An arginine stood midway along a helix of our target, an ANTAR domain-containing protein, its positive charge beside a stripe of leucine, valine and isoleucine side chains. That helix, with a nearby patch of histidines and leucines, formed the site for an 84-residue, three-helix minibinder. Every structure and binding effect described here was computed, and none was measured.

The target sequence was: MSQQTVHTKNGGRRATDSESQRTLEELSAQVARNRADIDALQVGAEEASARADASDDRGIAHDTRMDALEARFDVDREVIAQLQADGLLSEEHAAHLSHALQSSRKIGAAIGIVMAERKVSEAAAFHILSKASQDSNRKLQVVAHEVVSDGNTRGLRPD

The starting binder was: SDIEEEIEELEDEALENFEEVAELKSSGSPKYPKALKKLIKNVKKNIDKAEELKESAKDDGILIPLLIKVTKINQIVIKMIKSF

Folding the sequences together gives this model.
Amino acid sequence: MSQQTVHTKNGGRRATDSESQRTLEELSAQVARNRADIDALQVGAEEASARADASDDRGIAHDTRMDALEARFDVDREVIAQLQADGLLSEEHAAHLSHALQSSRKIGAAIGIVMAERKVSEAAAFHILSKASQDSNRKLQVVAHEVVSDGNTRGLRPD
Amino acid sequence: SDIEEEIEELEDEALENFEEVAELKSSGSPKYPKALKKLIKNVKKNIDKAEELKESAKDDGILIPLLIKVTKINQIVIKMIKSF
Repeated sequence: MSQQTVHTKNGGRRATDSESQRTLEELSAQVARNRADIDALQVGAEEASARADASDDRGIAHDTRMDALEARFDVDREVIAQLQADGLLSEEHAAHLSHALQSSRKIGAAIGIVMAERKVSEAAAFHILSKASQDSNRKLQVVAHEVVSDGNTRGLRPD
Repeated sequence: SDIEEEIEELEDEALENFEEVAELKSSGSPKYPKALKKLIKNVKKNIDKAEELKESAKDDGILIPLLIKVTKINQIVIKMIKSF
């Protein structure tokens, strides 16, 4: 006597199938968000490039706006650690990212030191650092590193 | 596969864009608006290609995680660009 067992092994869904659908939806959302962000940045960059060309016709323009500094974004260390843990970043690329983050943090710290010592606004502090960088033909990160290492602004004076 | 190889090339390009944004931030990027414009254009190409490959790779358990990696790299690059 045989007993017919109706089973649904082909109709059963695993949690991994649901995770795969959520993963695709997350990817789609992230790509769409990235595209919207980059499109907006492209418009702004085209406008900034056009203004720079006009300034070249009338001389060198100094950009003292703090928007670039205030919009400075520290990349989330947890995101970097997660990418490395998932094997998504090589050791070399992780080192490059860490260097870029360190340089960005040093510029911000240097601005704070200049603001405190010279009692100037954030915009004026950035201008002081940028001018020192330009006057000495050194990268801004090098100038900022010296300010942070010294803990003062004495190195910003032209010699 | 051919699609997997395309995604790996896209990742390499995304990492090149990341290295470029890191160099611009290190050098005080506000001095180089044309370089930033070019970088943004290259990032946009990468994002558009990732979207194209996503449609070719959907429901593939191997290819989608590779595209997530590319997309996360581009997200970092965009955040760094926004911080200029």

Binder helices 2 and 3 lay along the stripe around that arginine, target Arg35, while helix 1 met target His93, His96 and Leu97. Each step mutated the incumbent, meaning the best binder so far, and only improvements were carried forward.

The first step changed lysine 54, asparagine 74 and glutamine 75 all to tyrosine, and predicted binding was reduced. Binder Lys54 had touched target Leu24 and hydrogen-bonded to Ser28; the tyrosine did neither. The binder also shifted, perhaps to accommodate the bulky rings.

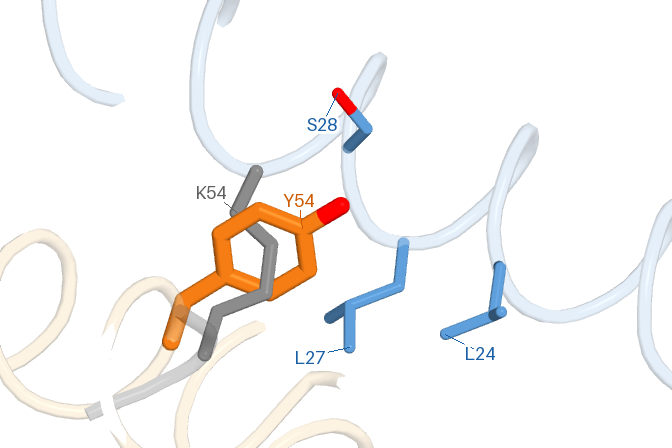
Lysine 54 to tyrosine, with the old side chain gray, the new one orange, and target Leu24, Leu27 and Ser28 blue. Dashes in these pictures mark polar contacts in a single prediction; the text goes by what most predictions agree on, which may be fewer bonds.

Serine 26 to glutamate, glutamine 75 to tyrosine and lysine 79 to arginine left predicted binding essentially unchanged. The glutamate reached target Ala100 and Ser103, and the arginine met target Val79, but the added contact brought no net benefit.

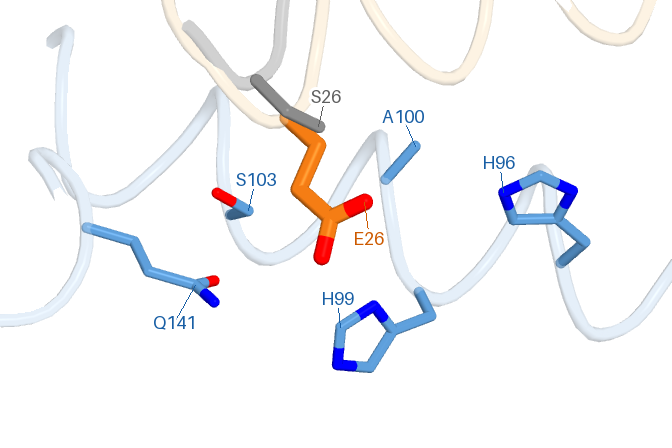
Serine 26 to glutamate, near target Ala100 and Ser103.

Leucine 15 to methionine, isoleucine 64 to leucine and isoleucine 68 to methionine made no appreciable difference to predicted binding. Binder Met15 still lay against target His93, and the other two still covered target Thr23 and Leu27, suggesting tolerance for similar hydrophobic side chains.

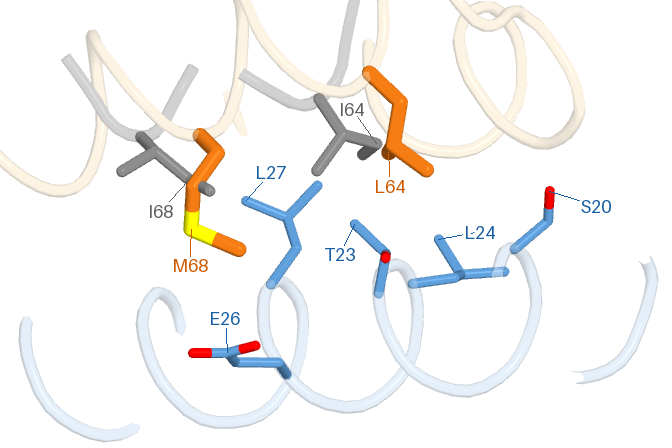
Isoleucine 64 to leucine and isoleucine 68 to methionine, beside target Thr23, Leu24, Glu26 and Leu27.

With isoleucine 47 to aspartate, aspartate 59 to tyrosine and lysine 69 to asparagine, the design was predicted to bind far worse. It could not be placed reliably. Binder Ile47 had nestled among target Asn34, Arg35 and Ile38, where burying a short acid may be costly, though binder Lys69 had also supplied contact, with target Leu88.

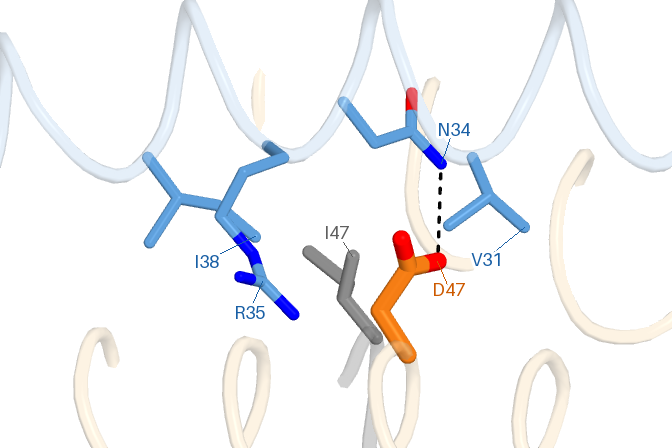
Isoleucine 47 to aspartate, among target Asn34, Arg35 and Ile38.

Next came serine 26 to glutamine and isoleucine 78 to tyrosine, and predicted binding fell sharply. No dependable arrangement emerged. Binder Ile78 had fitted against target Asn34, Asp37 and Ile38, plausibly too tight a space for tyrosine.

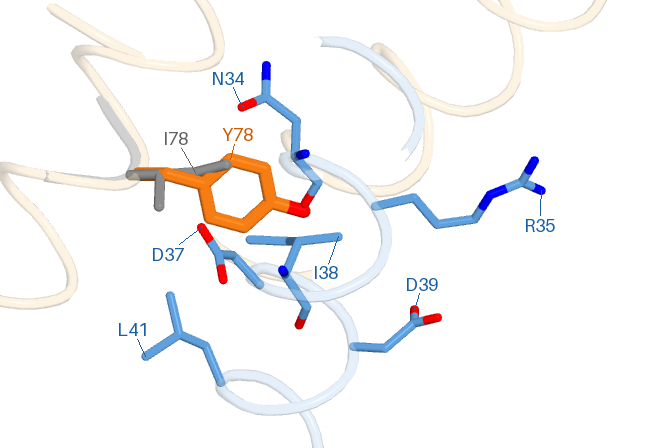
Isoleucine 78 to tyrosine, overlaid on the incumbent's pose near target Asn34, Asp37 and Ile38.

Isoleucine 40 to asparagine, glutamate 51 to asparagine and glutamine 75 to histidine reduced predicted binding. Hydrogen bonds formed to target Gln30 and the backbone of Leu41. Apparently they could not repay the loss of binder Glu51's salt bridge to target Arg35 and of a hydrophobic partner for target Ile38 and Leu41.

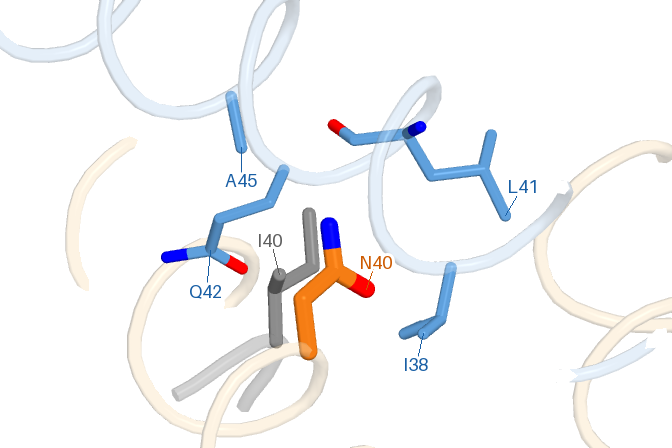
Isoleucine 40 to asparagine, facing target Ile38, Leu41 and Gln42.

After aspartate 48 to methionine, isoleucine 68 to asparagine and serine 83 to lysine, predicted binding was greatly reduced. The original residues had met target Arg35, Leu27 and Arg72, respectively. A polar group on the hydrophobic stripe, or lysine near arginine, might have been responsible, but the variant's placement was too uncertain to tell.

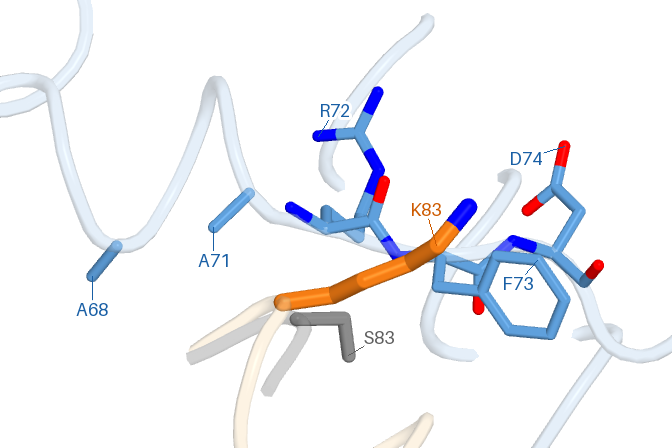
Serine 83 to lysine, overlaid on the incumbent's pose near target Arg72, Phe73 and Asp74.

The variant with glutamate 11 to isoleucine and lysine 44 to asparagine was predicted to bind worse. Binder position 11 made no lasting contact either way, which pointed to position 44. There a salt bridge to target Asp39 gave way to a hydrogen bond to target Arg35, and the binder moved.

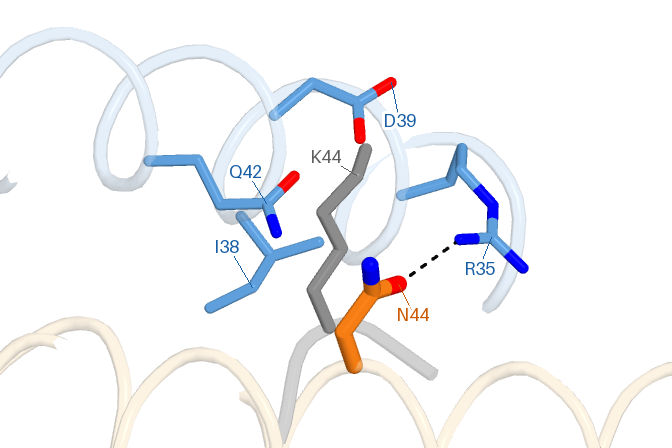
Lysine 44 to asparagine, beside target Arg35, Ile38 and Asp39.

Lysine 54 to asparagine, aspartate 59 to asparagine and lysine 72 to glutamate lowered predicted binding drastically. The lysines had rested on target leucines, so their long carbon chains may have been missed, although no trustworthy complex was available to show it.

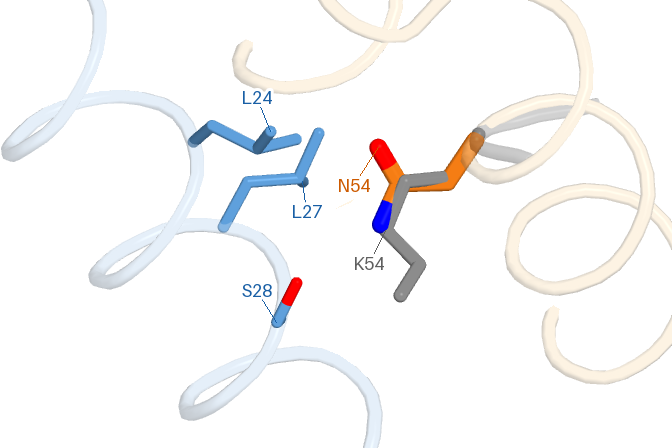
Lysine 54 to asparagine, overlaid on the incumbent's pose near target Leu24, Leu27 and Ser28.

With glutamate 23 to aspartate, isoleucine 47 to methionine and asparagine 74 to tyrosine, predicted binding stayed about level. The aspartate gained a hydrogen bond to target His96, while the methionine kept target Asn34 and Arg35 but lost Ile38. The starting design remained the incumbent.

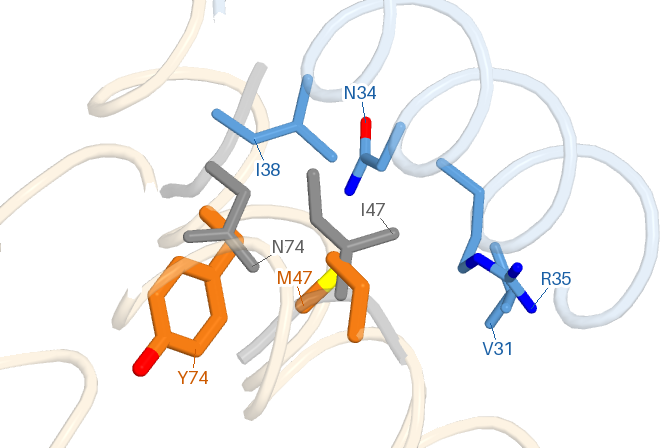
Isoleucine 47 to methionine and asparagine 74 to tyrosine, around target Asn34, Arg35 and Ile38.

Aspartate 48 to isoleucine, glutamate 51 to glutamine and methionine 80 to leucine improved predicted binding. Target Arg35 exchanged its salt bridges for packing against the isoleucine and a hydrogen bond with the glutamine. Binder Leu80 settled against target Val79 and Leu97, where methionine had only grazed the latter. Better hydrophobic packing may have outweighed the lost charge pairing, and this design became the incumbent.

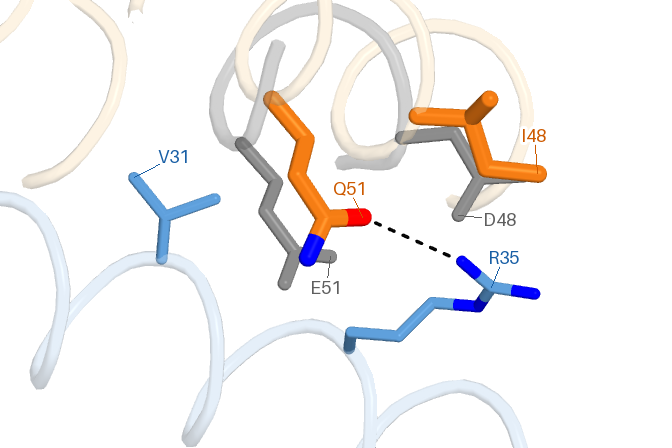
Glutamate 51 to glutamine and aspartate 48 to isoleucine, beside target Val31 and Arg35.

The next step took lysine 25 to valine, glutamine 51 to glutamate and asparagine 74 to glutamine, and the result was predicted to bind better. Binder position 25 gave up a salt bridge to target Asp76 and sat against target Ala100 and Leu101, a natural setting for valine. The glutamate restored its bridge to target Arg35, and the longer side chain at binder position 74 hydrogen-bonded to target Asn34. All three mutations were kept, their individual shares unknown.

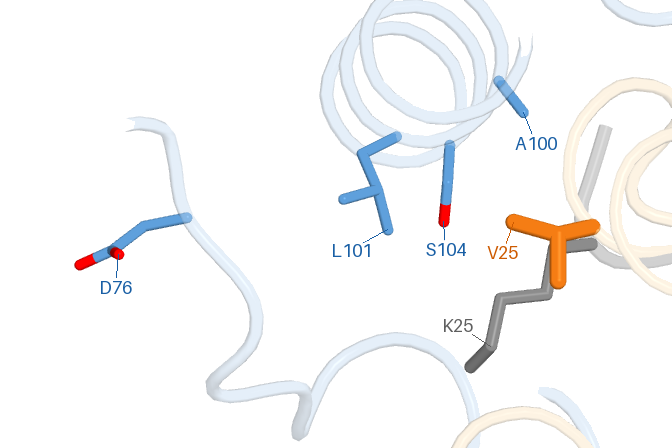
Lysine 25 to valine, near target Asp76, Ala100 and Leu101.

Glutamate 19 to arginine, glutamate 51 to lysine and phenylalanine 84 to leucine weakened predicted binding. Binder Glu19's hydrogen bonds to target His93 and His96 disappeared, as did the salt bridge to target Arg35, which a positive lysine cannot make.

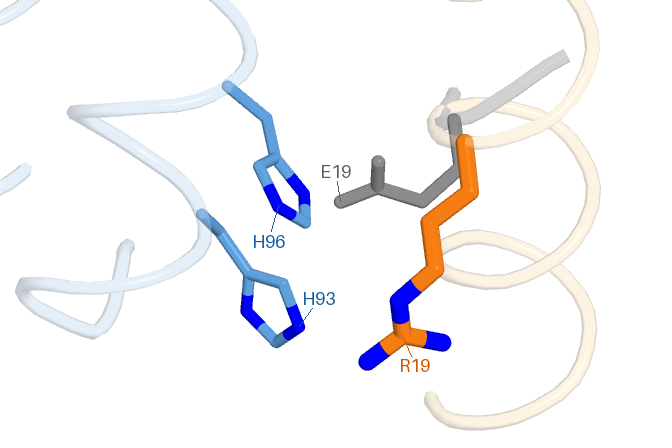
Glutamate 19 to arginine, facing target His93 and His96.

With glutamate 19 to isoleucine and glutamine 75 to lysine, predicted binding was also reduced. Isoleucine could not hydrogen-bond to the target histidines, and the binder shifted. Binder position 75 remained peripheral, making the lost glutamate the likelier cause.

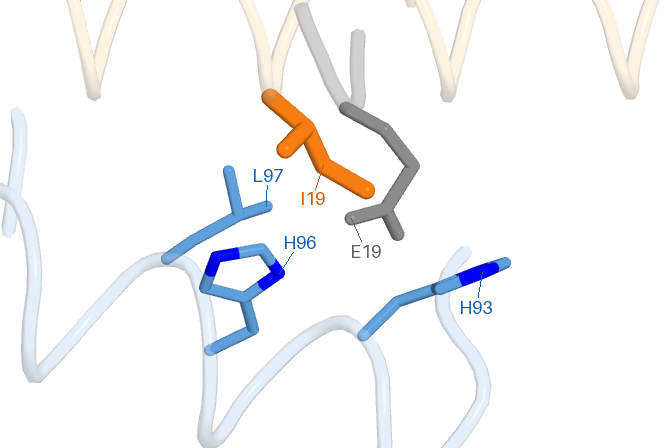
Glutamate 19 to isoleucine, beside target His93, His96 and Leu97.

Leucine 15 to lysine, proline 30 to leucine and lysine 44 to arginine gave a design predicted to bind worse. The arginine preserved the old contacts, including the bridge to target Asp39. The cost may have come from binder position 30 leaving target Phe126, or from placing a charge against target His93.

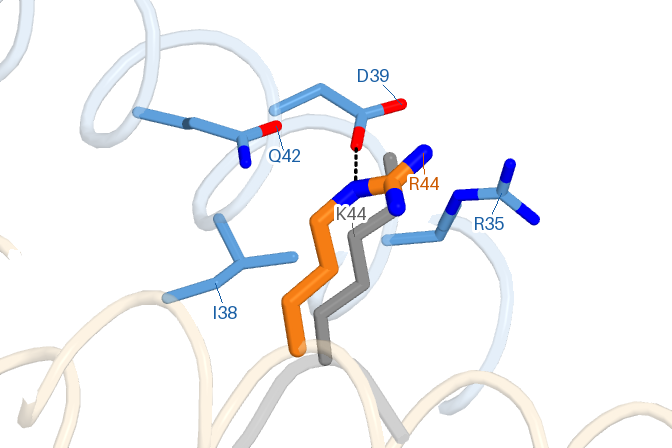
Lysine 44 to arginine, among target Arg35, Ile38, Asp39 and Gln42.

Following lysine 37 to glutamate, valine 43 to isoleucine and leucine 67 to phenylalanine, predicted binding declined. A salt bridge to target Glu46 became a presumably repulsive meeting of acids. The enlarged hydrophobic residues kept their partners, though the binder shifted.

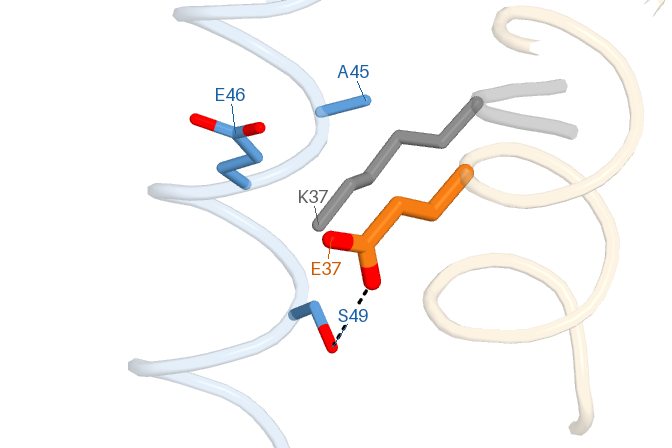
Lysine 37 to glutamate, near target Ala45, Glu46 and Ser49.

With isoleucine 47 to glutamine and serine 83 to glutamine, predicted binding was improved. Binder Gln47 hydrogen-bonded to target Asn34, as binder Gln74 ceased to do so. Binder Gln83 reached target Phe73 and bonded to the backbone of target Asp74, where serine had only skimmed the surface. Long, neutral amides seemed to suit these spots, and both were retained.

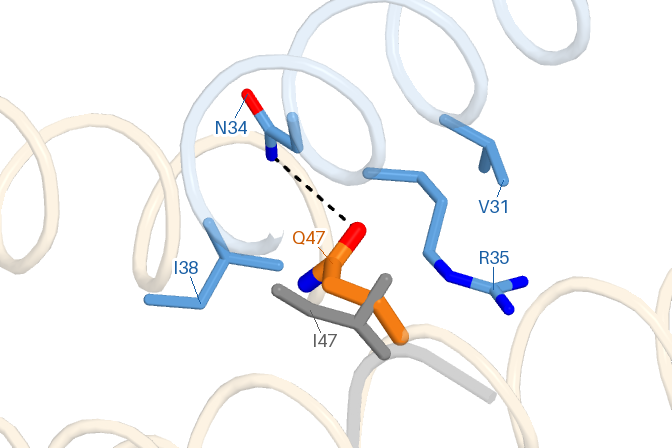
Isoleucine 47 to glutamine, among target Val31, Asn34, Arg35 and Ile38.

That design was the best overall, predicted to bind far better than the start. It carried Val25, Gln47, Ile48, Gln74, Leu80 and Gln83, with Glu51 restored.

Its sequence was: SDIEEEIEELEDEALENFEEVAELVSSGSPKYPKALKKLIKNVKKNQIKAEELKESAKDDGILIPLLIKVTKIQQIVIKLIKQF

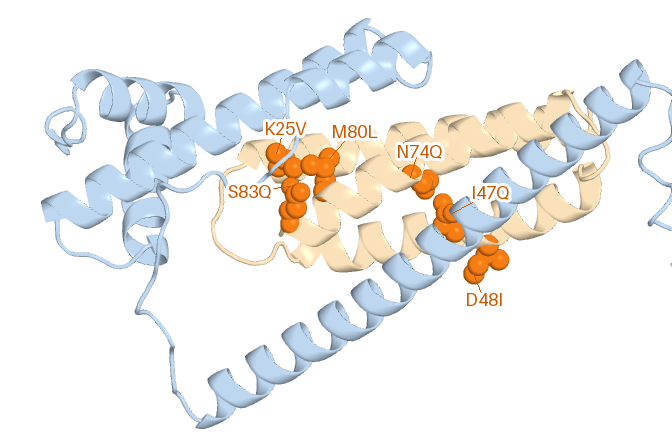
The final complex, with the target pale blue, the binder pale orange, and side chains that differ from the start as orange spheres.

So what did this target want? The predictions favored hydrophobic cover along its helix: binder Ile40, Val43 and Ile78 around target Ile38, and binder positions 64, 67 and 68 around target Leu27. They favored aliphatic residues at binder positions 25, 48 and 80, and glutamines at 47 and 83. Around these, the preferred design paired binder Glu51 with target Arg35, binder Lys44 and Lys37 with target Asp39 and Glu46, and binder Glu19 with the target histidine patch, while binder Lys54 lay along target Leu27 and Ser28.

The predictions disfavored designs that reversed the charge at binder position 37 or 51, replaced Glu19 or Lys54, put short polar residues at 40, 44 or 68, or placed an acid at 47 or an aromatic ring at 78. Because the mutations always arrived in groups, each of these preferences remained an inference.